Nanobody variants against a Spirochaetota DUF1508 domain-containing protein

The nanobody covered a mixed surface of helix, strand and loop on its target, a DUF1508 domain-containing protein from Spirochaetota. The site combined a nonpolar stretch of leucine, alanine, proline and valine with charged side chains of both signs.

Target sequence, possibly one domain of the protein: MPGKFVITKTPKGFFRFSLQAANYQTVLTSKNYSSLATCRDGVETIKKNALAPVEDQTVKNTEALKYPKYEVYFDTAGKYRYRLLASNGQNVAMAEDGYATKSGCLNGIDAISRAAVDATVDESALEQ

Starting binder: QVQLVESGGGLVQPGGSLRLSCAASGFTFSYYIMNWVRQPPGKGLEWVSGILYKTSNKTYADSVEGRFTIIRDNDKKMVYLQMTSLKTEDTAVYYCARYGLYLRSWSRKHEGQGTQVTVSS

Predicted starting complex, target first:
Amino acid sequence: MPGKFVITKTPKGFFRFSLQAANYQTVLTSKNYSSLATCRDGVETIKKNALAPVEDQTVKNTEALKYPKYEVYFDTAGKYRYRLLASNGQNVAMAEDGYATKSGCLNGIDAISRAAVDATVDESALEQ
Amino acid sequence: QVQLVESGGGLVQPGGSLRLSCAASGFTFSYYIMNWVRQPPGKGLEWVSGILYKTSNKTYADSVEGRFTIIRDNDKKMVYLQMTSLKTEDTAVYYCARYGLYLRSWSRKHEGQGTQVTVSS
């Protein structure tokens, strides 16, 4: 089932998107963007790279992947975390928090992949 | 037992076309996001393209967008990569790979042997 990107304006005037699964659960929340145009570009970048493979950096002898890719790594607290790197190496999405288990982290990536590729973009909150 | 068997590679001149095939068996094909990845000589694996199982939605690496088309056939359990306007930098061994609902791992042990594409004058 496709998901939905929802673009909103923060109280301070920044733009932000969230990606919701079909059941309305949020699977990704973006950083703040200073303009609607850059926020929209962020949405398209997530959609373009959503199916990228995963490089699991938490195991020994990890086979290196070229960009684009997801990386799974240990954060400074020792928890599993992911980031999505675009073809130019830019970090375009990152887990908000570390996961206690690798399977939880990988499920987070899978949720993005399934929700993003077919997702519609809802800007209706901006019409007010 | 999971098998992914790639075929259709070969030697082709720049500007030429090829169609790669991936025959899948040993798993419920329609449950998986399918991908093509490639390994150029002496370099790491590079993601090429992916396709969702239900909607035919497709994504492409920047280096191949507009030139390559990923296609799936759930009835035949096949994934294809239609390549056009081939360049020498497309020279690589090409593999298909799968991602599951609750199992997102990439393992070369469970992919096939790959198929060699060589683009040379």

All structures and changes in binding described here came from prediction, not measurement. Residues are numbered sequentially along each chain, without an antibody numbering scheme.

In the starting model, binder Trp47 lay against target Leu51, Ala52, Pro53 and Pro68, and binder Leu45 formed a backbone hydrogen bond with target Lys66. Binder Asp62 and Glu65 made salt bridges to target Lys48, while binder Leu52, Asn57 and Thr59 covered the area around target Val117 and Asp118. Each mutant was made from the best design available at that point, called the parent, and compared with it.

1. G100Y was called worse for predicted binding. Binder Gly100, in CDR3, had only grazed target Asp110 and Arg114, and with tyrosine there the binder could not be placed reliably. The loop may have needed the small size or backbone freedom of glycine. The starting design remained the parent.

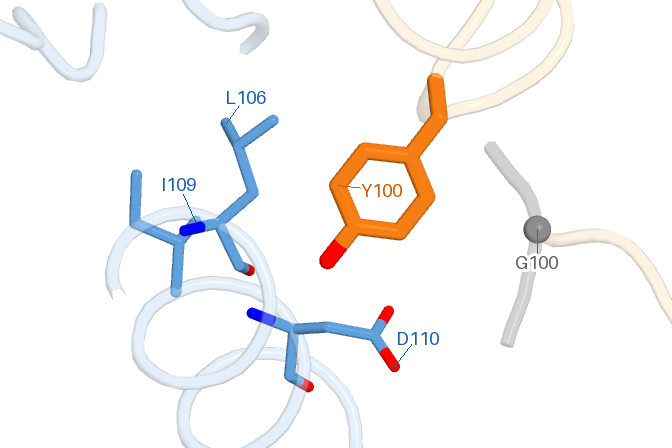
G100Y laid onto the parent's pose, with the old side chain gray, the new one orange, and target Leu106, Ile109 and Asp110 blue. In every panel, a dashed line is a polar contact in that particular model; the text counts only contacts that most of the models share.

2. Relative to the parent, L103S made the nanobody a better predicted binder. Neither leucine nor serine held a lasting target contact at this CDR3 position. Elsewhere, binder Asn35 gained a hydrogen bond to the backbone of target Leu51, and binder Arg104 gained a salt bridge with target Asp110. The benefit was probably indirect, with a small polar residue letting the loop settle differently. L103S was carried forward.

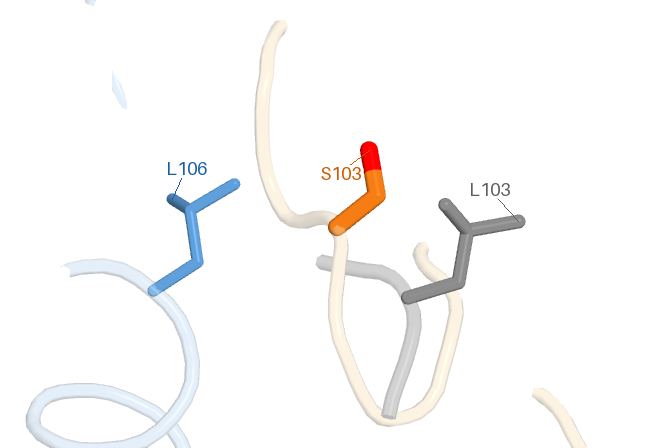
L103S shown with target Leu106.

3. By the calculations, G50I appeared to compromise binding severely. Binder Gly50, at the start of CDR2, had lightly touched target Leu51, and the mutant had no dependable bound arrangement. Glycine probably left room for that leucine, which a branched side chain would have crowded. The mutation was dropped.

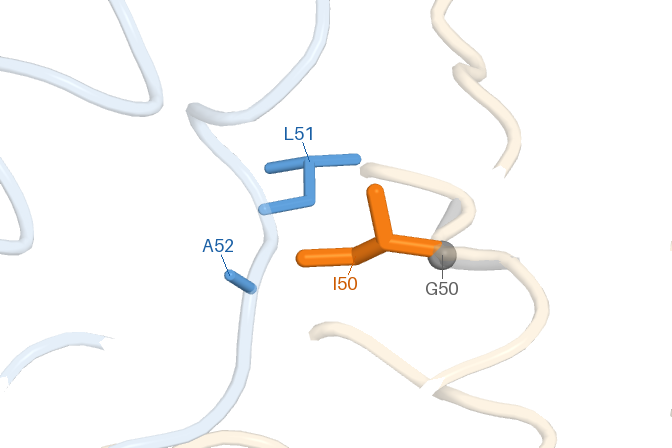
G50I overlaid on the parent's pose, with target Leu51 and Ala52.

4. Introducing T59F gave a steep decline in predicted binding. Binder Thr59, on the strand following CDR2, had rested against target Lys48 and Val117. With phenylalanine, the model found no convincing placement, which suggested that a rigid ring was too large for this spot. Threonine stayed.

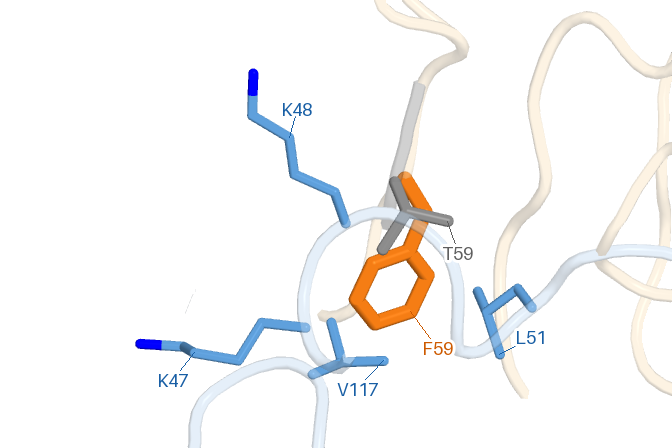
T59F laid onto the parent's pose, with target Lys47, Lys48, Leu51 and Val117.

5. R108D was a large loss for modelled binding. Binder Arg108, late in CDR3, had lain against target Glu63, whereas the mutant's position on the target was uncertain. Putting a negative charge in place of a positive one beside a glutamate plausibly caused repulsion, although the original contact had not been a salt bridge. Arginine was retained.

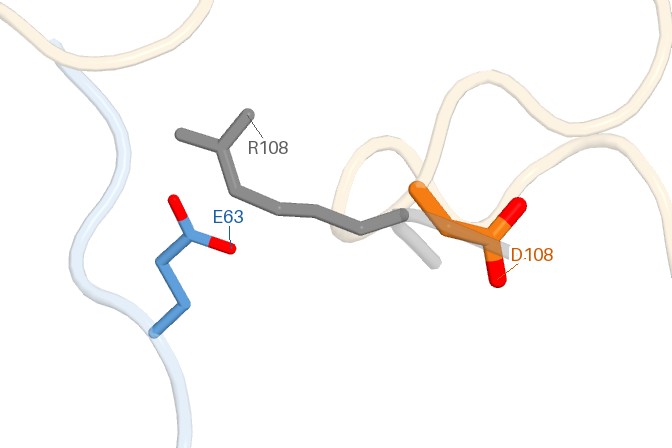
R108D shown with target Glu63.

6. The N35Y mutant, built from the parent, was the weaker binder in the prediction. Binder Asn35, just after CDR1, had hydrogen-bonded to the backbone of target Leu51. Tyrosine made no persistent contact, and the salt bridge from binder Arg104 to target Asp110 also disappeared. The much longer side chain probably could not put its hydroxyl where the amide had been. The parent was unchanged.

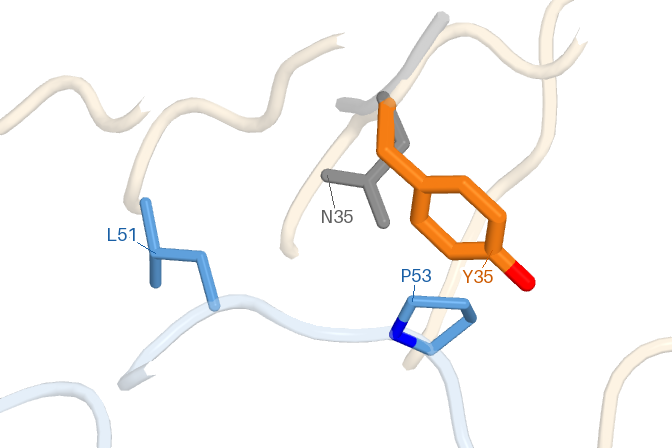
N35Y shown with target Leu51 and Pro53.

7. Compared with the parent, T59Q made the nanobody a poorer predicted binder. Glutamine kept threonine's contacts with target Lys48 and Val117, reached target Leu51, and hydrogen-bonded to the backbone of target Lys47. However, binder Asn35 lost its bond to target Leu51, and binder Arg104 lost its salt bridge to target Asp110. The longer side chain may have gained locally by shifting the rest of the interface. It was not kept.

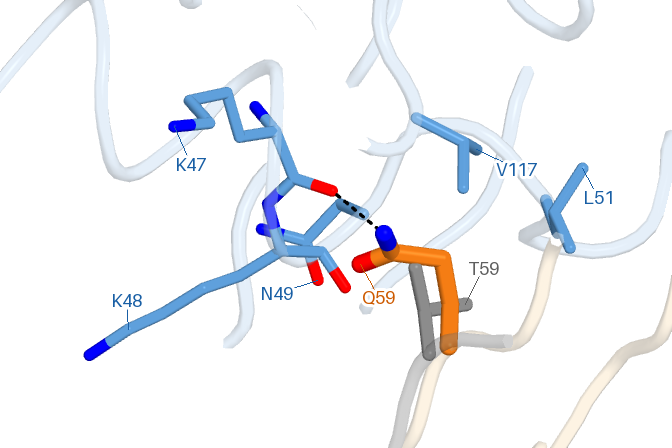
T59Q among target Lys47, Lys48, Asn49, Leu51 and Val117.

8. In the modelling, L52F appeared to weaken binding greatly. Binder Leu52, in CDR2, had made a nonpolar contact with target Leu51, and the phenylalanine mutant yielded no trustworthy complex. Since both side chains are hydrophobic, size or shape was the likelier problem. Leucine stayed.

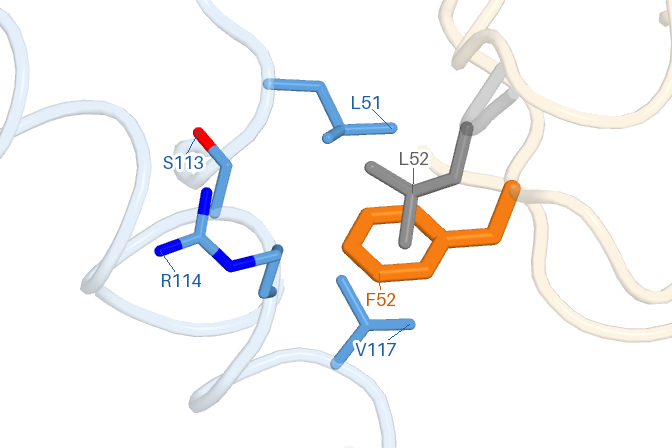
L52F shown with target Leu51, Ser113, Arg114 and Val117.

9. Introducing W106N brought an improvement in predicted binding. Binder Trp106, in CDR3, had only brushed target Val54 and Leu65, while asparagine settled against target Asp56. Binder Glu46 gained a salt bridge with target Lys66, though the one between binder Arg104 and target Asp110 was lost. A compact polar residue may have suited this acidic edge better than a large, little-used ring. W106N joined L103S in the parent.

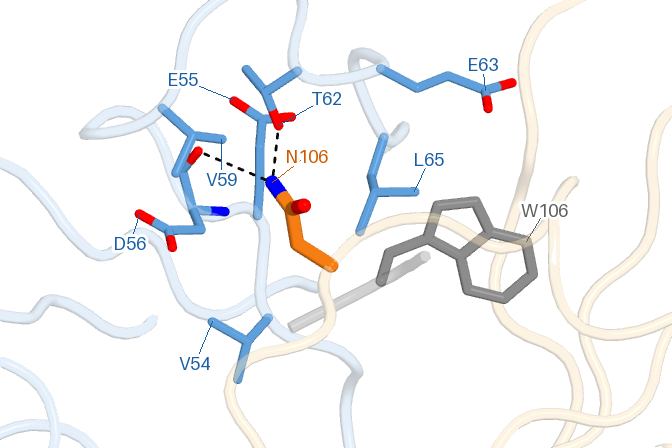
W106N shown with target residues including Val54, Asp56, Glu63 and Leu65.

10. N35D was a heavy loss for computed binding. The parent's Asn35 had bonded to the backbone of target Leu51, but the mutant could not be positioned with confidence. Aspartate is about the same size as asparagine, yet it is charged and lacks the amide hydrogen-bond donor. Either difference could have been costly beside a nonpolar loop. Asparagine was retained.

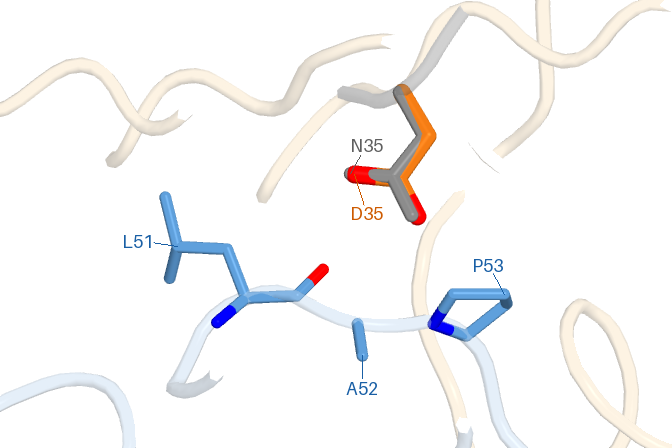
N35D overlaid on the parent's pose, with target Leu51, Ala52 and Pro53.

11. L52Y was a major loss for predicted binding. The contact between binder Leu52 and target Leu51 gave way to a complex with no reliable geometry. Tyrosine fared as phenylalanine had, supporting the inference that an aromatic ring fitted this position poorly. The mutation was set aside.

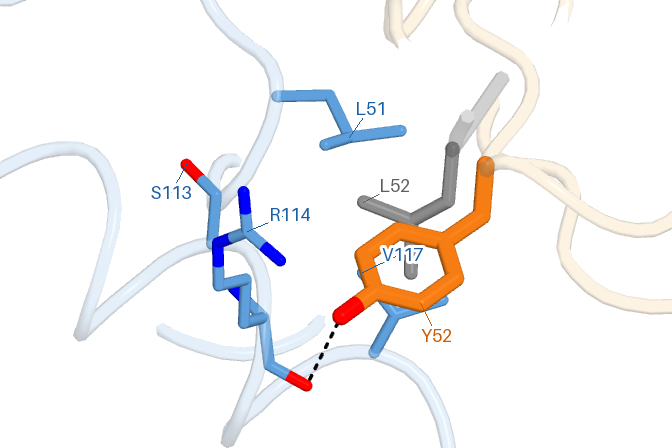
L52Y shown with target Leu51, Ser113, Arg114 and Val117.

12. The Y53P mutant was made from the parent and was modelled as the stronger binder. At this CDR2 position, tyrosine and proline alike only skimmed target Arg114. The gains lay elsewhere: binder Ile33 met target Arg114, binder Lys54 formed a salt bridge with target Asp118, and binder Tyr99 came against target Leu51. Proline restricts the backbone and may have held CDR2 in a shape that presented its neighbours better. Y53P was carried forward with L103S/W106N.

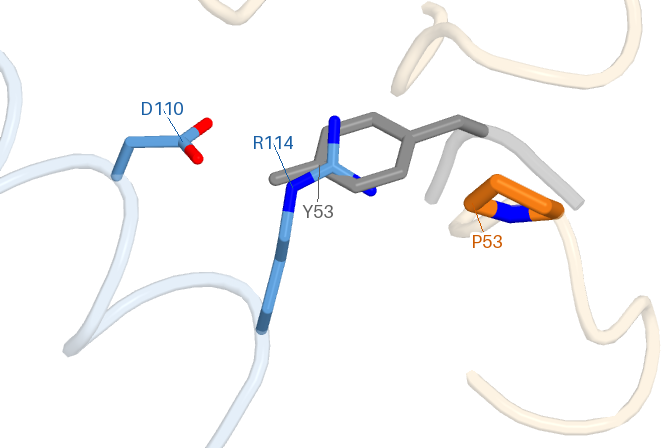
Y53P shown with target Asp110 and Arg114.

13. For G50Y, the computed call was far worse. Binder Gly50 had again made only glancing contact with target Leu51, and tyrosine left the binding arrangement unresolved. Together with the isoleucine result, this suggested that the position had no room for bulk, whether aliphatic or aromatic. Glycine stayed.

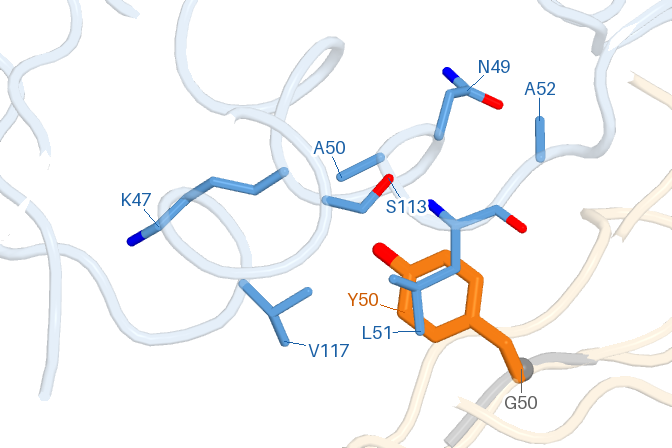
G50Y laid onto the parent's pose, with target residues including Ala50, Leu51, Ala52 and Val117.

14. Relative to the parent, R104V made the nanobody a poorer binder in the model. Binder Arg104, in CDR3, by now only grazed target Leu106. Valine made contact with target Val54, but binder Lys54 lost its salt bridge to target Asp118, and binder Lys43 came close to the like-charged target Lys66. These electrostatic costs may have outweighed the new nonpolar contact. The mutation was dropped.

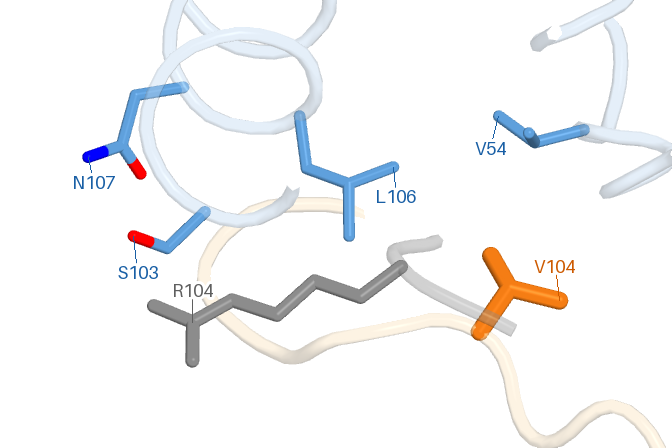
R104V shown with target Val54, Ser103, Leu106 and Asn107.

15. According to the prediction, R104W appeared to compromise binding. Arginine's slight touch on target Leu106 was lost, and tryptophan found no stable partner. Binder Ile33 gained contact with target Ser113, but the salt bridge from binder Lys54 to target Asp118 disappeared, as it had with valine. Arginine may therefore have supported the overall fit indirectly, and it was retained.

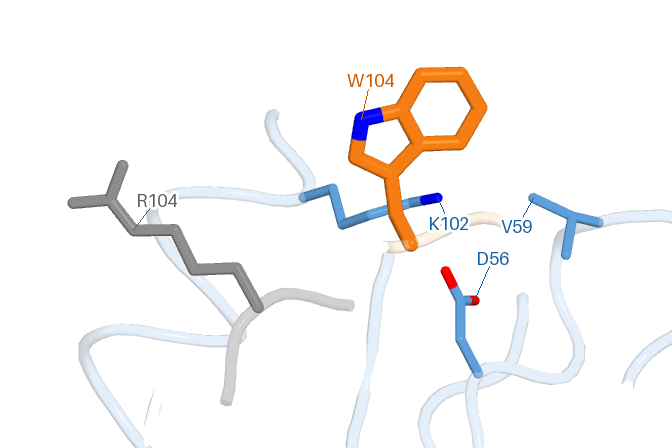
R104W with the parent laid onto the mutant's pose, showing target Asp56, Val59 and Lys102.

16. Introducing N35I produced a sharp decline in expected binding. Isoleucine merely brushed target Leu51, and its side chain could not replace asparagine's hydrogen bond. Binder Leu52 lost target Leu51 and picked up target Asp118, binder Tyr31 lost its backbone hydrogen bond to target Arg114, and binder Lys54 lost its salt bridge with target Asp118. As the tyrosine and aspartate mutants had suggested, a short neutral amide seemed to help align the interface. The parent stood.

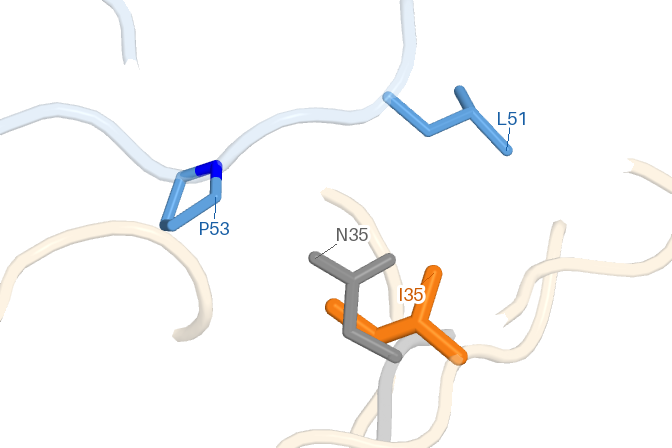
N35I shown with target Leu51 and Pro53.

17. G100N was a large loss for predicted binding. Neither binder Gly100 in this parent nor its replacement touched the target consistently, and the only contact change was that binder Ile33 reached target Ser113. The contacts did not explain the result. A need for glycine's backbone freedom would fit both this mutant and G100Y. Glycine was kept.

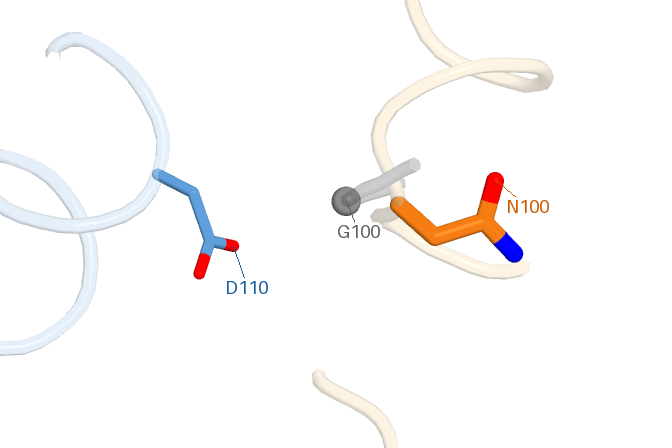
G100N shown with target Asp110.

18. The L52Y mutant, rebuilt on the parent that now carried Y53P, was predicted to be much the weaker binder. Binder Leu52 had nestled against target Leu51, Arg114 and Val117. Tyrosine kept target Leu51 and Val117 and hydrogen-bonded to the backbone of target Ser113, but no longer met Arg114. Binder Tyr31, Lys54 and Thr59 also lost their respective links to target Arg114, Asp118 and Val117. The ring probably displaced its neighbours at a cost the new bond could not repay. Leucine was retained.

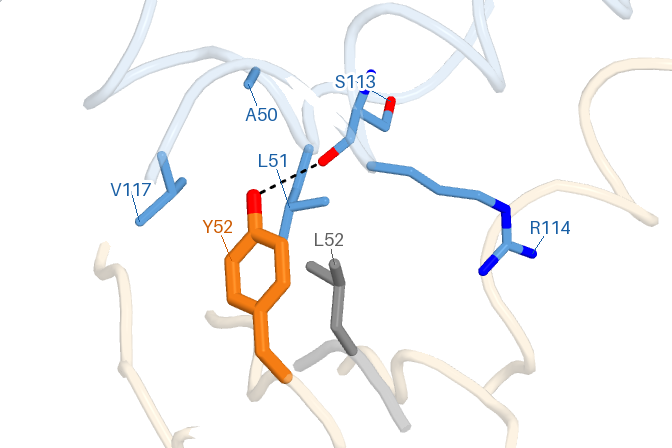
L52Y among target Ala50, Leu51, Ser113, Arg114 and Val117.

The best design overall was Y53P/L103S/W106N: QVQLVESGGGLVQPGGSLRLSCAASGFTFSYYIMNWVRQPPGKGLEWVSGILPKTSNKTYADSVEGRFTIIRDNDKKMVYLQMTSLKTEDTAVYYCARYGLYSRSNSRKHEGQGTQVTVSS

Its predicted binding was far better than that of the start, and its interface was modelled with moderate confidence. In this model, binder Asn106 hydrogen-bonded to the backbone of target Glu63. The other retained mutations seemed to act mainly through contacts made by other residues.

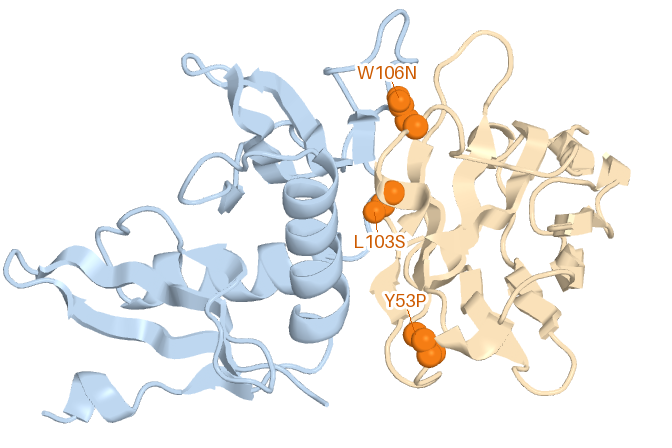
The whole final complex, with the target pale blue, the binder pale orange and the side chains of Y53P/L103S/W106N as orange spheres.

Taken together, the predictions favored a binder that enclosed target Leu51 and the nonpolar stretch beside it. Binder Ile33 and Leu52 supplied aliphatic surface there, and binder Trp47 and Tyr99 supplied aromatic surface. Binder Asn35 and Tyr99 also hydrogen-bonded to the backbone of target Leu51 and Ala52, respectively. At binder position 35, the short neutral amide outranked aromatic, acidic and aliphatic replacements.

Around that centre, the favored model matched the target's charges. Binder Asp62 and Glu65 paired with target Lys48, binder Glu46 with target Lys66, and binder Lys54 with target Asp118. Hydrogen bonds joined binder Gln39 to target Glu63, binder Asn57 to target Asp118, and the backbone of binder Leu45 to that of target Lys66. These binder positions, like Ile33, Trp47 and Tyr99, were never mutated, so their importance was inferred from contacts alone.

At the other binder positions that were varied, the predictions favored glycine at 50 and 100, leucine at 52, proline at 53, threonine at 59, small polar residues at 103 and 106, and arginine at 104 and 108. They disfavored filling either glycine position, placing an aromatic ring at 52, enlarging 59, making 104 hydrophobic, or facing target Glu63 with an acid at 108. Above all, they favored preserving the close fit around target Leu51 over adding bulk there to reach a new contact.